# Designing an antibody Fv against a GAD-related domain-containing protein from Gammaproteobacteria

Target sequence: MDEDFAFFLDNFGPAIERNLVPELSIARYKNKLPEQLLDYWSAYGWCGYAGGLLWTVNPHDYDHVLDQWLAATSIHKQDSYHVIARSAFGILYIWGENSGYCLTLNSYISR

Starting Fv, with VH and VL each numbered sequentially: VH: QVQLQESGPGLVKPSETLSLTCSISGVSINDQQWSWIRQSPGKGLEWIGYIMLFGLTNYNPSLKSRLTISVDTSKNQFSLKITSVTAADTAVYYCASPDPLDLFGFAYWGQGTPVTVSS VL: EIVLTQSPATLSVSPGGRASLSCRASQSIGDMFSWYQQKPGQAPRLVIYGASNRATDISPRFSGSRSGTDFNLTISRMQSGDFAVYFCQQAGRGSRTFGQGTKLEIK

The two are predicted to dock like this:
């Protein structure tokens, strides 16, 4: 286990309820998402962290939610966005390919 | 309300490691992106890098080889290390974060902590 | 590498007057752009985000706009608290860069 993963696990707790990530999904997001995130997918899958408070997800499962949100705003034309995580409380964490900026979206309240 | 506060030594010797910590209150460290920004007398504001969920980092390319930004979720803190410092690293160092709903700006700032690199 | 170039370096304006500050990006960044106000001894304060949206508690006397890669900050009816250094900042390419600043001083 390399030092970066050991430090990550010390801060975020062990991965739980792990789902294997298909090679096609990693290839789909190569050069669109951070290499660190894709490395976590390969090592631990889509899974829960922090005792189930935070989850990595298949971004494709959330493309519809993002499309609906983006249709209601003008911000979508500035970048390409992907959901990379969710919380136990319905918060979605969003990565912009060019901005590198993490957006959050409360799934209860869309804008 | 989100509050940020920097801490660390104000004086660092050349070739040593600069090490700073930012304490966060009012929000979980996992809920936002967290940046280090510095301001030098001659160079103005310079973004150092950010850390976010799952320890994902993005570093200013000009500093990347000397940087480590990390989190301690149990203390709700994040930190900065810059190795092999020179006089060019003398600056006021800020921790900062965007509002989660505002994509493009840093809405929250610490007070700033001056760091001098001197023999 | 996105370079932000602010002009002028210093701008003198009478109280009650109008200030216009310019920032030009070296590449297209859309609206991923912000303005900050900084007074001596203080951290920068967000004034405008998304090129044209006022931050919380910012007076409607402040207005931001974009034309292509040219960004402008206008301050109407200048008050004593508005004389400060102003920085622009971009977020459009995975990193962040700041302009060198414009000092807005009493004429």
């Amino acid at each position: 286990m390399d030092e970066d993963f050991a430090f990550f696990l010390d801060n975020f707790g062990p991965a739980i309820e792990r789902n294997l990530v298909p090679e096609l999904s990693i290839a789909r997001y190569k050069n669109k998402l951070p290499e660190q995130l894709l490395d976590y997918w390969s090592a631990y899958g889509w899974c829960g962290y922090a005792g189930g408070l935070l989850w990595t997800v298949n971004p494709h499962d959330y493309d519809h939610v993002l499309d609906q949100w983006l249709a209601a705003t003008s911000i979508h034309k500035q970048d390409s966005y992907h959901v990379i995580a969710r919380s136990a409380f319905g918060i979605l964490y969003i990565w912009g390919e060019n901005s590198g900026y993490c957006l959050t979206l409360n799934s209860y309240i869309s804008r | 309300q989100v509050q940020l506060q920097e801490s660390g030594p104000g004086l660092v010797k050349p070739s040593e490691t600069l090490s700073l910590t930012c304490s966060i209150s009012g929000v979980s460290i996992n809920d936002q992106q967290w940046s280090w920004i510095r301001q030098s007398p001659g160079k103005g504001l310079e973004w150092i890098g950010y850390i976010m969920l799952f320890g994902l980092t993005n570093y200013n390319p000009s500093l990347k080889s000397r940087l480590t930004i990390s989190v301690d979720t149990s203390k709700n803190q994040f930190s900065l290390k810059i190795t092999s410092v020179t006089a060019a690293d003398t600056a006021v160092y800020y921790c900062a974060s965007p509002d989660p709903l505002d994509l493009f700006g840093f809405a929250y700032w610490g007070q700033g902590t001056p760091v001098t690199v001197s023999s | 590498e996105i370079v932000l170039t602010q002009s002028p370096a210093t701008l003198s304006v009478s109280p009650g007057g109008r200030a216009s500050l310019s920032c030009r990006a070296s590449q297209s960044i859309g609206d991923m752009f912000s303005w900050y106000q900084q007074k001596p001894g203080q951290a920068p304060r967000l004034v405008i985000y998304g090129a044209s949206n006022r931050a919380t508690d910012i007076s409607p006397r402040f207005s931001g706009s974009r034309s292509g890669t040219d960004f402008n900050l206008t301050i109407s009816r200048m008050q004593s608290g508005d004389f400060a250094v102003y920085f622009c900042q971009q977020a459009g390419r995975g990193s962040r860069t700041f302009g060198q600043g414009t000092k807005l001083e009493i004429k």

All structures and all gains or losses in binding are computational predictions, unconfirmed by experiment.

## VH L103I / VL G92R

VH Leu103, in CDR-H3, packs against the target's Ile75, Tyr101 and Leu103, while VL Gly92, in CDR-L3, only grazes target Asn98 and Ser99. The variant ranks level with the starting design, which remains the baseline. The isoleucine keeps Tyr101 and trades its other partners for target Tyr81, and the arginine finds little to hold. One hydrophobic arrangement seems to substitute for another.

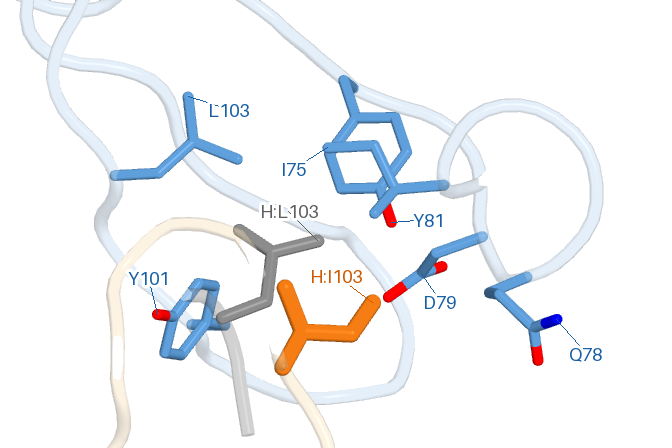
VH L103I beside target Ile75, Tyr81, Tyr101 and Leu103, with the old side chain gray, the new one orange and target residues blue. Dashes in these pictures mark polar contacts in a single prediction; the text goes by what most predictions agree on, which may be fewer bonds.

## VL D31N

VL Asp31, in CDR-L1, lies against target Gln78 and hydrogen-bonds to it through its own backbone. The amide version underperforms in silico and is dropped. No reliable pose emerges, so the cause is uncertain, though the loss of negative charge may matter.

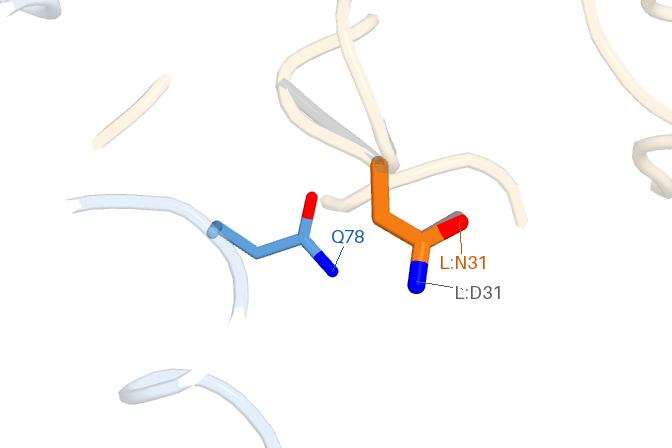
VL D31N near target Gln78, with the variant superimposed on the baseline pose.

## VH T57I

The backbone of VH Thr57, in CDR-H2, hydrogen-bonds to target Gln36. With isoleucine here, predicted binding is weaker, and threonine stays. This complex cannot be modelled with confidence either. Isoleucine could make the same backbone bond, so perhaps the site prefers a small polar side chain.

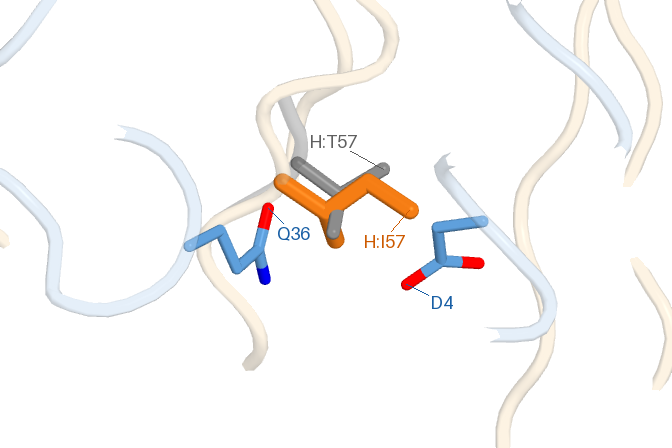
VH T57I with target Asp4 and Gln36.

## VL G94R

VL Gly94, in CDR-L3, makes a backbone-to-backbone hydrogen bond with target Asn98. The arginine variant ranks far higher and becomes the baseline.

The Asn98 bond survives, while the new side chain packs on target Trp95 and hydrogen-bonds to the backbones of target Lys32 and Glu97. Arginine is long enough to lie along an aromatic ring and still offer its guanidinium to carbonyl oxygens. The gain belongs to this edit alone, and probably comes from adding these contacts without giving up the original one.

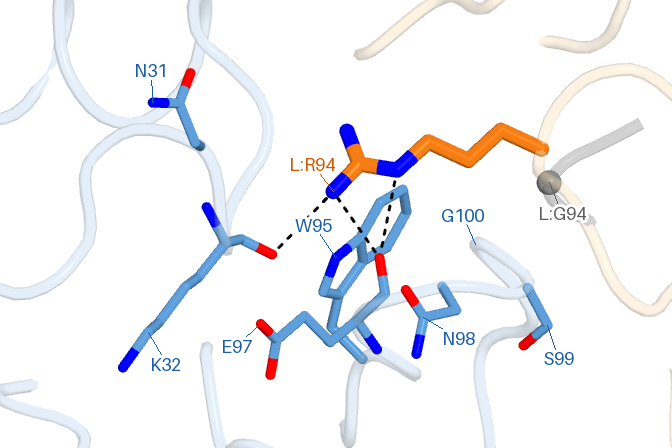
VL G94R among target Lys32, Trp95, Glu97 and Asn98.

## VH L53V / VH P100N

VH Leu53, in CDR-H2, packs on Leu54 and Tyr93 in the target's strands, and VH Pro100, in CDR-H3, just brushes target Tyr101. The pair outperforms the baseline in silico, and both edits are carried forward.

Valine keeps the leucine's partners. Asparagine packs on target Thr104 and hydrogen-bonds to both its side chain and its backbone, using donors that proline lacks. Nearby, VL Ala91 and VL Arg96 settle against Tyr101. The new bonds are the likelier source of the gain, but neither edit is tested alone.

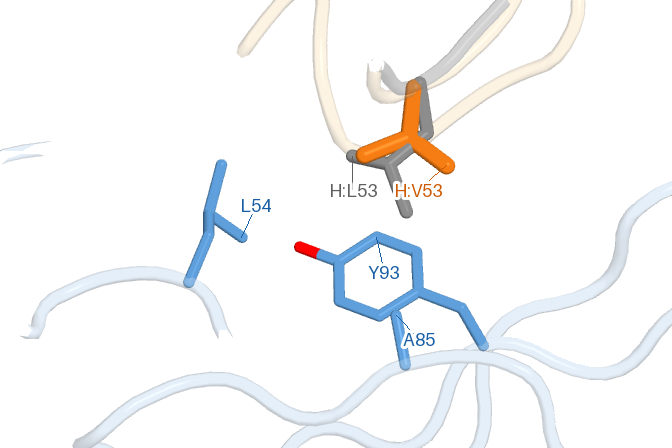
VH L53V with target Leu54, Ala85 and Tyr93.

## VH Q33L / VL M32R

VH Gln33, in CDR-H1, hydrogen-bonds to the backbone of target Gly100, and VL Met32, in CDR-L1, rests on target Gln78 and Asp79. This variant is far inferior by the score and is discarded. There is no trustworthy pose to inspect. Leucine cannot make the glutamine's bond, and arginine puts a bulky charge where methionine fitted, so either edit could be responsible.

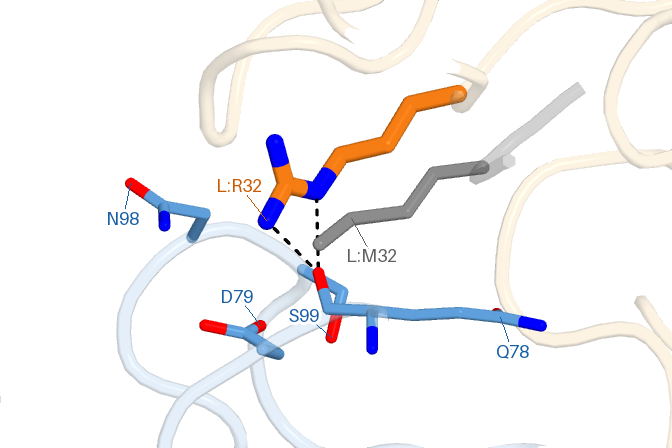
VL M32R near target Gln78, Asp79, Asn98 and Ser99.

## VH D31L / VL G30K

VH Asp31, in CDR-H1, hydrogen-bonds to target Tyr93, while VL Gly30, in CDR-L1, hardly reaches target Gln78. Predicted binding is stronger with the two edits, and they join the baseline.

The lysine packs along Gln78 and bonds to the backbone of target Lys77. The leucine gives up the Tyr93 bond and sits loosely by target Ile91, Tyr93 and Thr104, but the backbone of VH Asn30 now bonds to Tyr93 instead. The VH Phe104 backbone also gains a bond to target Tyr101, while some packing elsewhere is lost. The lysine's reach may help, as may removing an acid from a rather hydrophobic patch, and the two effects cannot be separated.

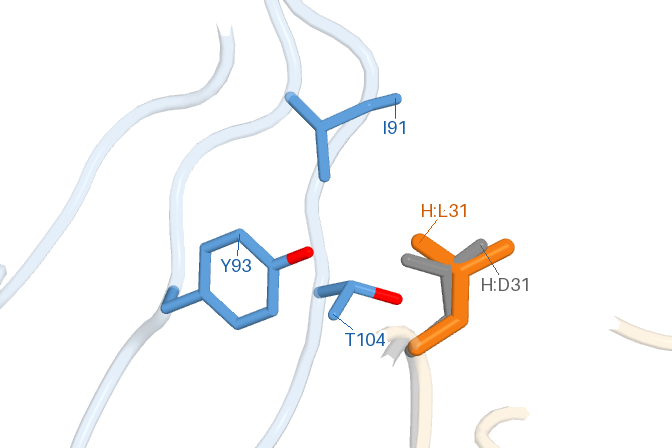
VH D31L with target Ile91, Tyr93 and Thr104.

## VH L103Y

In the current baseline, VH Leu103 packs only on target Ile75. Tyrosine leaves the ranking essentially unchanged and is not adopted. The ring keeps Ile75 and adds target Leu103. Together with the earlier isoleucine variant, this suggests a site that accepts several hydrophobic shapes without rewarding extra size.

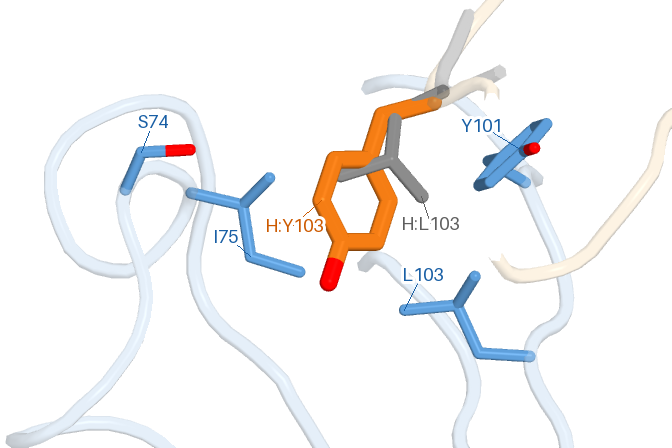
VH L103Y with target Ser74, Ile75, Tyr101 and Leu103.

## VH F54L / VL G92S

VH Phe54, in CDR-H2, fills a pocket lined by target Phe8, Tyr40, Tyr49, Leu54, Trp55, Thr56 and Ala85. VL Gly92 is still peripheral, near target Asn98 and Ser99. The variant ties in silico, so the baseline stands.

Leucine holds Phe8, Tyr49, Leu54 and Thr56, and its backbone bonds to Tyr40. The serine adds little, and VL Arg94 loses its bond to target Lys32. Covering the core of the pocket appears to be enough, even without a ring.

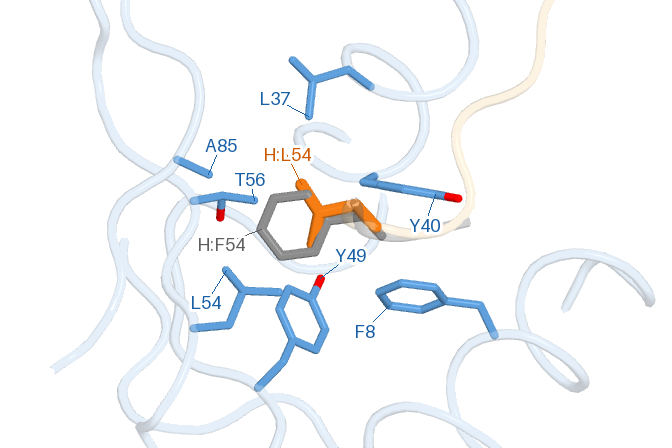
VH F54L among target Phe8, Tyr40, Tyr49, Leu54, Thr56 and Ala85.

## VH Y50E / VL G92Q

VH Tyr50, in CDR-H2, hydrogen-bonds to the backbone of target Gly100, whereas VL Gly92 merely skirts target Asn98 and Ser99. The combination ranks lower and is set aside.

Glutamate barely reaches Gly100, and the glutamine stays marginal. VH Gln33 also leaves Gly100 for the backbone of target Cys102, and VH Phe104 comes off target Ile75. A carboxylate is shorter than tyrosine and cannot donate a hydrogen bond as the phenol does, which makes VH Y50E the more plausible cause.

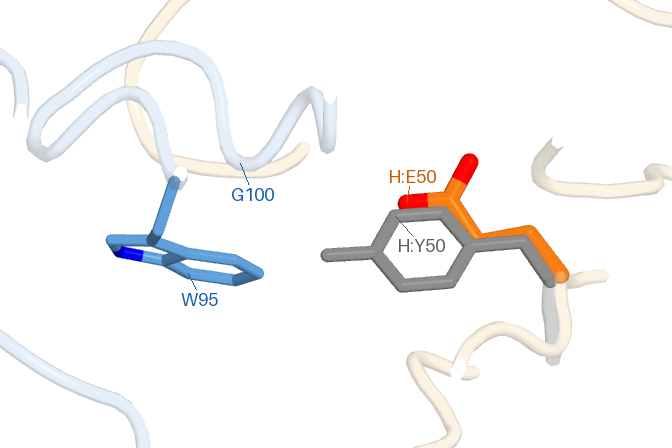
VH Y50E with target Trp95 and Gly100.

## VH N30M / VL R93N

VH Asn30, in CDR-H1, bonds to target Tyr93 through its backbone, and VL Arg93, in CDR-L3, has only glancing contact with target Asn98 and Ser99. Predicted binding is about the same, and neither edit is kept. Methionine preserves the bond and packs on target Phe12, while the new asparagine remains peripheral. Small shifts elsewhere, including a bond from VH Thr57 to target Asp4, seem to cancel out.

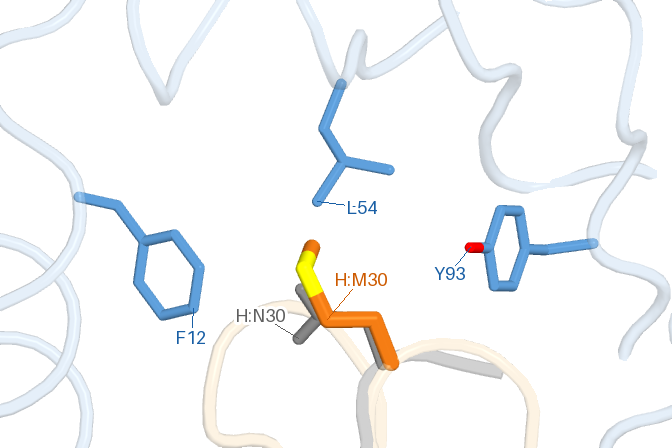
VH N30M with target Phe12, Leu54 and Tyr93.

## VH N30M / VL G92S

The same edit at VH Asn30, whose backbone holds target Tyr93, is now paired with serine at the barely engaged VL Gly92. The score does not separate this variant from the baseline, which is retained. Methionine again reaches target Phe12, and the framework backbone at VH Val71 and VH Thr73 bonds to target Asn11. These additions apparently count for little.

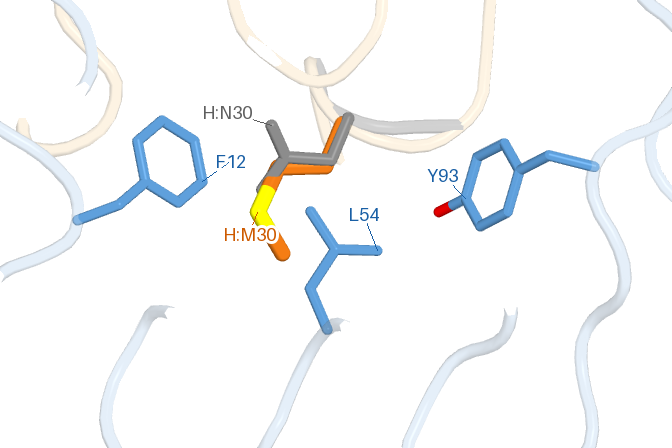
VH N30M near target Phe12, Leu54 and Tyr93.

## VH N30M

Here VH Asn30, with its backbone bond to target Tyr93, is the only residue replaced. The variant ranks alongside the baseline and is not taken forward. The bond persists, but methionine does not pack on target Phe12 this time. A contact that depends on the main chain probably explains why the side chain matters so little.

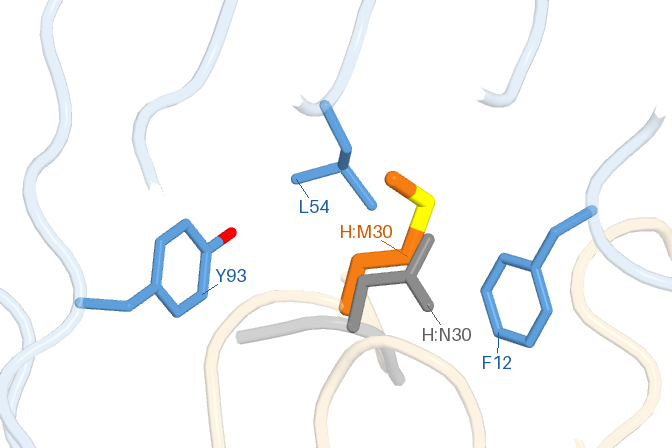
The single edit VH N30M with target Phe12, Leu54 and Tyr93.

## VH N30M / VH F54L

This variant alters both VH Asn30, bonded to target Tyr93, and VH Phe54, in the pocket around target Phe8 and Tyr49. It performs on a par with the baseline in silico, and nothing is carried forward. The Tyr93 bond remains, and leucine again covers target Phe8, Tyr49, Leu54 and Thr56. Losing the other pocket contacts has no evident cost.

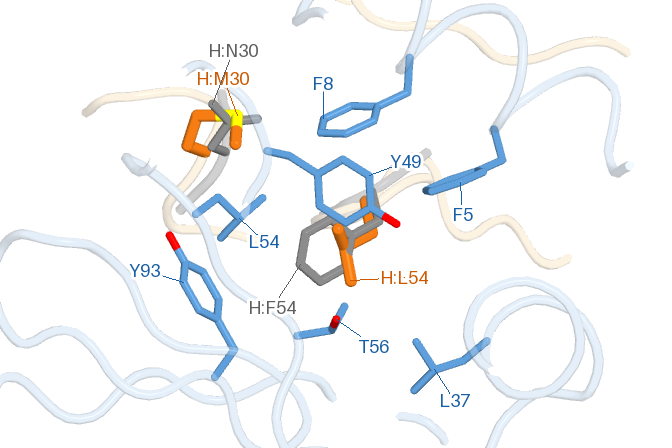
VH F54L and VH N30M with target Phe8, Tyr49, Leu54, Thr56 and Tyr93.

## VH F54L / VL G92A

The pocket residue VH Phe54 becomes leucine, and VL Gly92, at the fringe of target Asn98 and Ser99, becomes alanine. Predicted binding holds steady, as does the baseline. Leucine packs as before, with its backbone bonded to target Tyr40, and alanine makes a main-chain bond with Ser99. Both positions seem tolerant of these modest changes.

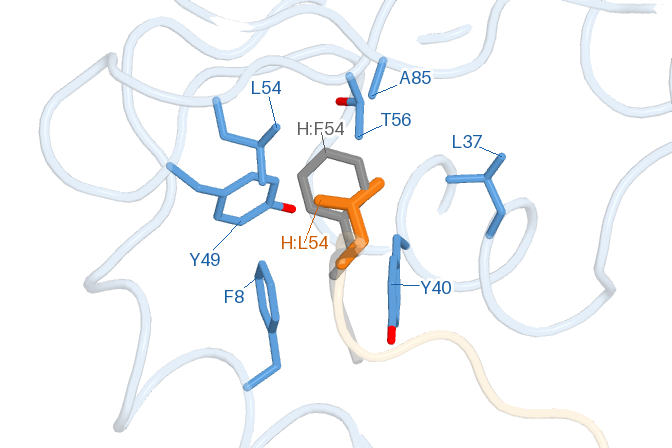
VH F54L with target Phe8, Tyr40, Tyr49, Leu54 and Thr56.

## VH D99M / VH D102W

VH Asp99 and VH Asp102, both in CDR-H3, make only light contact with target Tyr101. Replacing them gives a variant that is inferior by the score, so both aspartates stay.

Tryptophan packs on target Trp69, Ile75 and Leu103, and the methionine backbone bonds to Tyr101. However, VH Leu103 loses Ile75 and VH Phe104 loses its bond to Tyr101. The new residues appear to take over their neighbours' partners, and removing the charges may also disturb the loop.

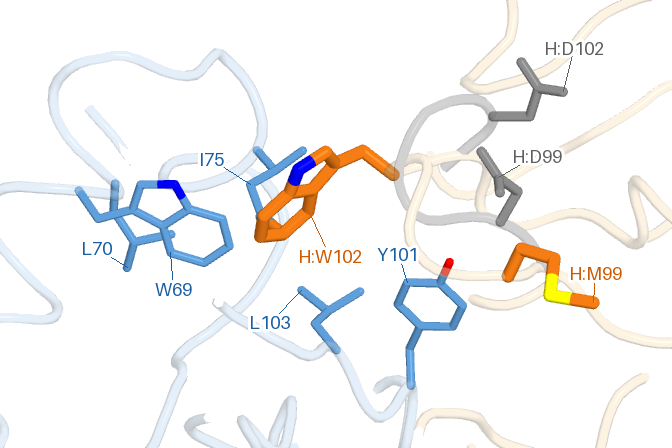
VH D102W and VH D99M with target Trp69, Ile75, Tyr101 and Leu103, with the old binder superimposed on the new pose.

## VH Y50E / VH D102S

VH Tyr50 bonds to the backbone of target Gly100, and VH Asp102 sits at the edge of target Tyr101. The variant underperforms in silico and is not retained.

Neither new side chain engages much. Once again VH Gln33 moves from Gly100 to target Cys102, and VH Phe104 loses target Ile75. The same rearrangement with a different partner edit points to VH Y50E, although the serine may contribute.

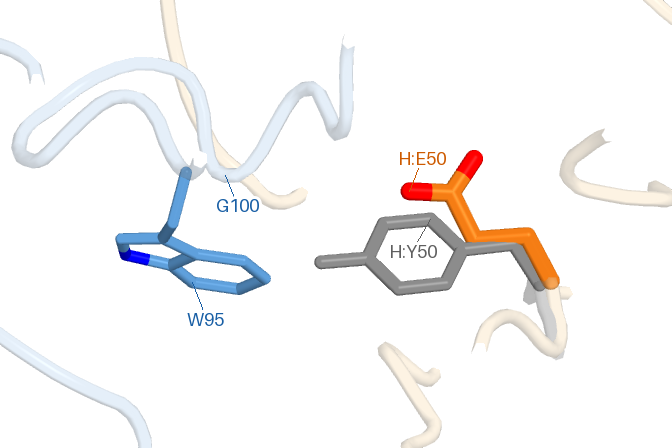
VH Y50E near target Trp95 and Gly100.

## VH G105D / VL R93Q

VH Gly105, in CDR-H3, scarcely contacts target Tyr101, and VL Arg93 is similarly loose against target Asn98 and Ser99. Predicted binding is much weaker, and the baseline is kept.

The aspartate's backbone bonds to Tyr101 and the glutamine stays peripheral, but VH Gln33 loses target Gly100 and VL Arg94 loses target Lys32. These changes do not fully explain so large a drop. Since asparagine was tolerated at VL position 93, suspicion falls on the aspartate, which may crowd a loop that needs glycine's flexibility.

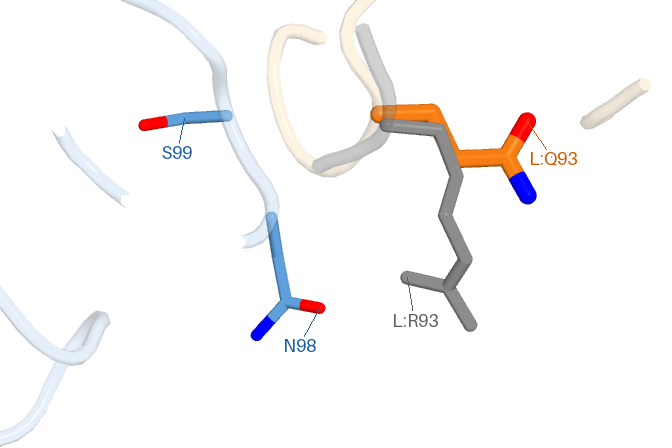
VL R93Q with target Asn98 and Ser99.

## The resulting design

The best design carries VH D31L / VH L53V / VH P100N / VL G30K / VL G94R. It ranks far higher than the starting Fv, and its interface is modelled with confidence.

Final sequence: VH: QVQLQESGPGLVKPSETLSLTCSISGVSINLQQWSWIRQSPGKGLEWIGYIMVFGLTNYNPSLKSRLTISVDTSKNQFSLKITSVTAADTAVYYCASPDNLDLFGFAYWGQGTPVTVSS VL: EIVLTQSPATLSVSPGGRASLSCRASQSIKDMFSWYQQKPGQAPRLVIYGASNRATDISPRFSGSRSGTDFNLTISRMQSGDFAVYFCQQAGRRSRTFGQGTKLEIK

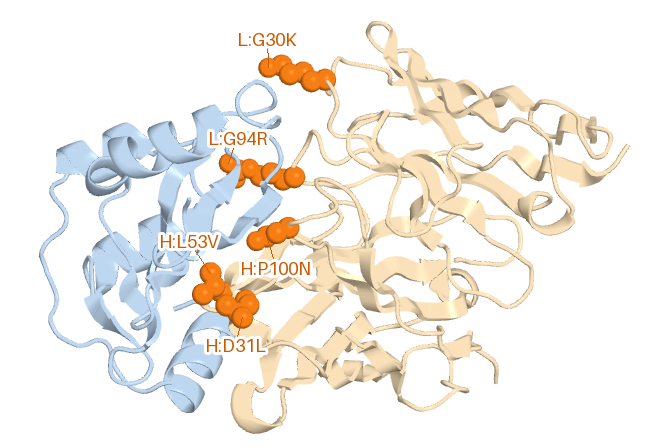
The whole final complex, with the target pale blue, the Fv pale orange and side chains that differ from the start as orange spheres.

## What this target wants from a binder

The predictions favor side chains that reach the target's exposed backbone. The clearest case is VL Arg94, which lies on target Trp95 and bonds to target Lys32 and Glu97. VL Lys30 at target Lys77 and VH Asn100 at target Thr104 follow the same pattern, though each arrived with another edit. Hydrogen-bond donors at VH Gln33 and VH Tyr50 look worth preserving, since every variant that replaces them or draws them off target Gly100 ranks lower.

The hydrophobic contacts appear more forgiving. VH position 54 takes phenylalanine or leucine in the pocket around target Phe8 and Tyr49, flanked by VH Met52, VH Val53 and VH Leu56. VH position 103 accepts leucine, isoleucine or tyrosine, next to VH Phe104 on target Ile75 and Tyr101. The edits tried at VH position 30 and VL position 92 bring no predicted gain.

The predictions argue against asparagine at VL position 31 and isoleucine at VH position 57. Less certainly, because these edits came in pairs, they also disfavor acids at VH positions 50 and 105, arginine at VL position 32, and bulky replacements for the CDR-H3 aspartates. New contacts seem to help most when the existing hold on target Gly100 and Tyr101 stays intact.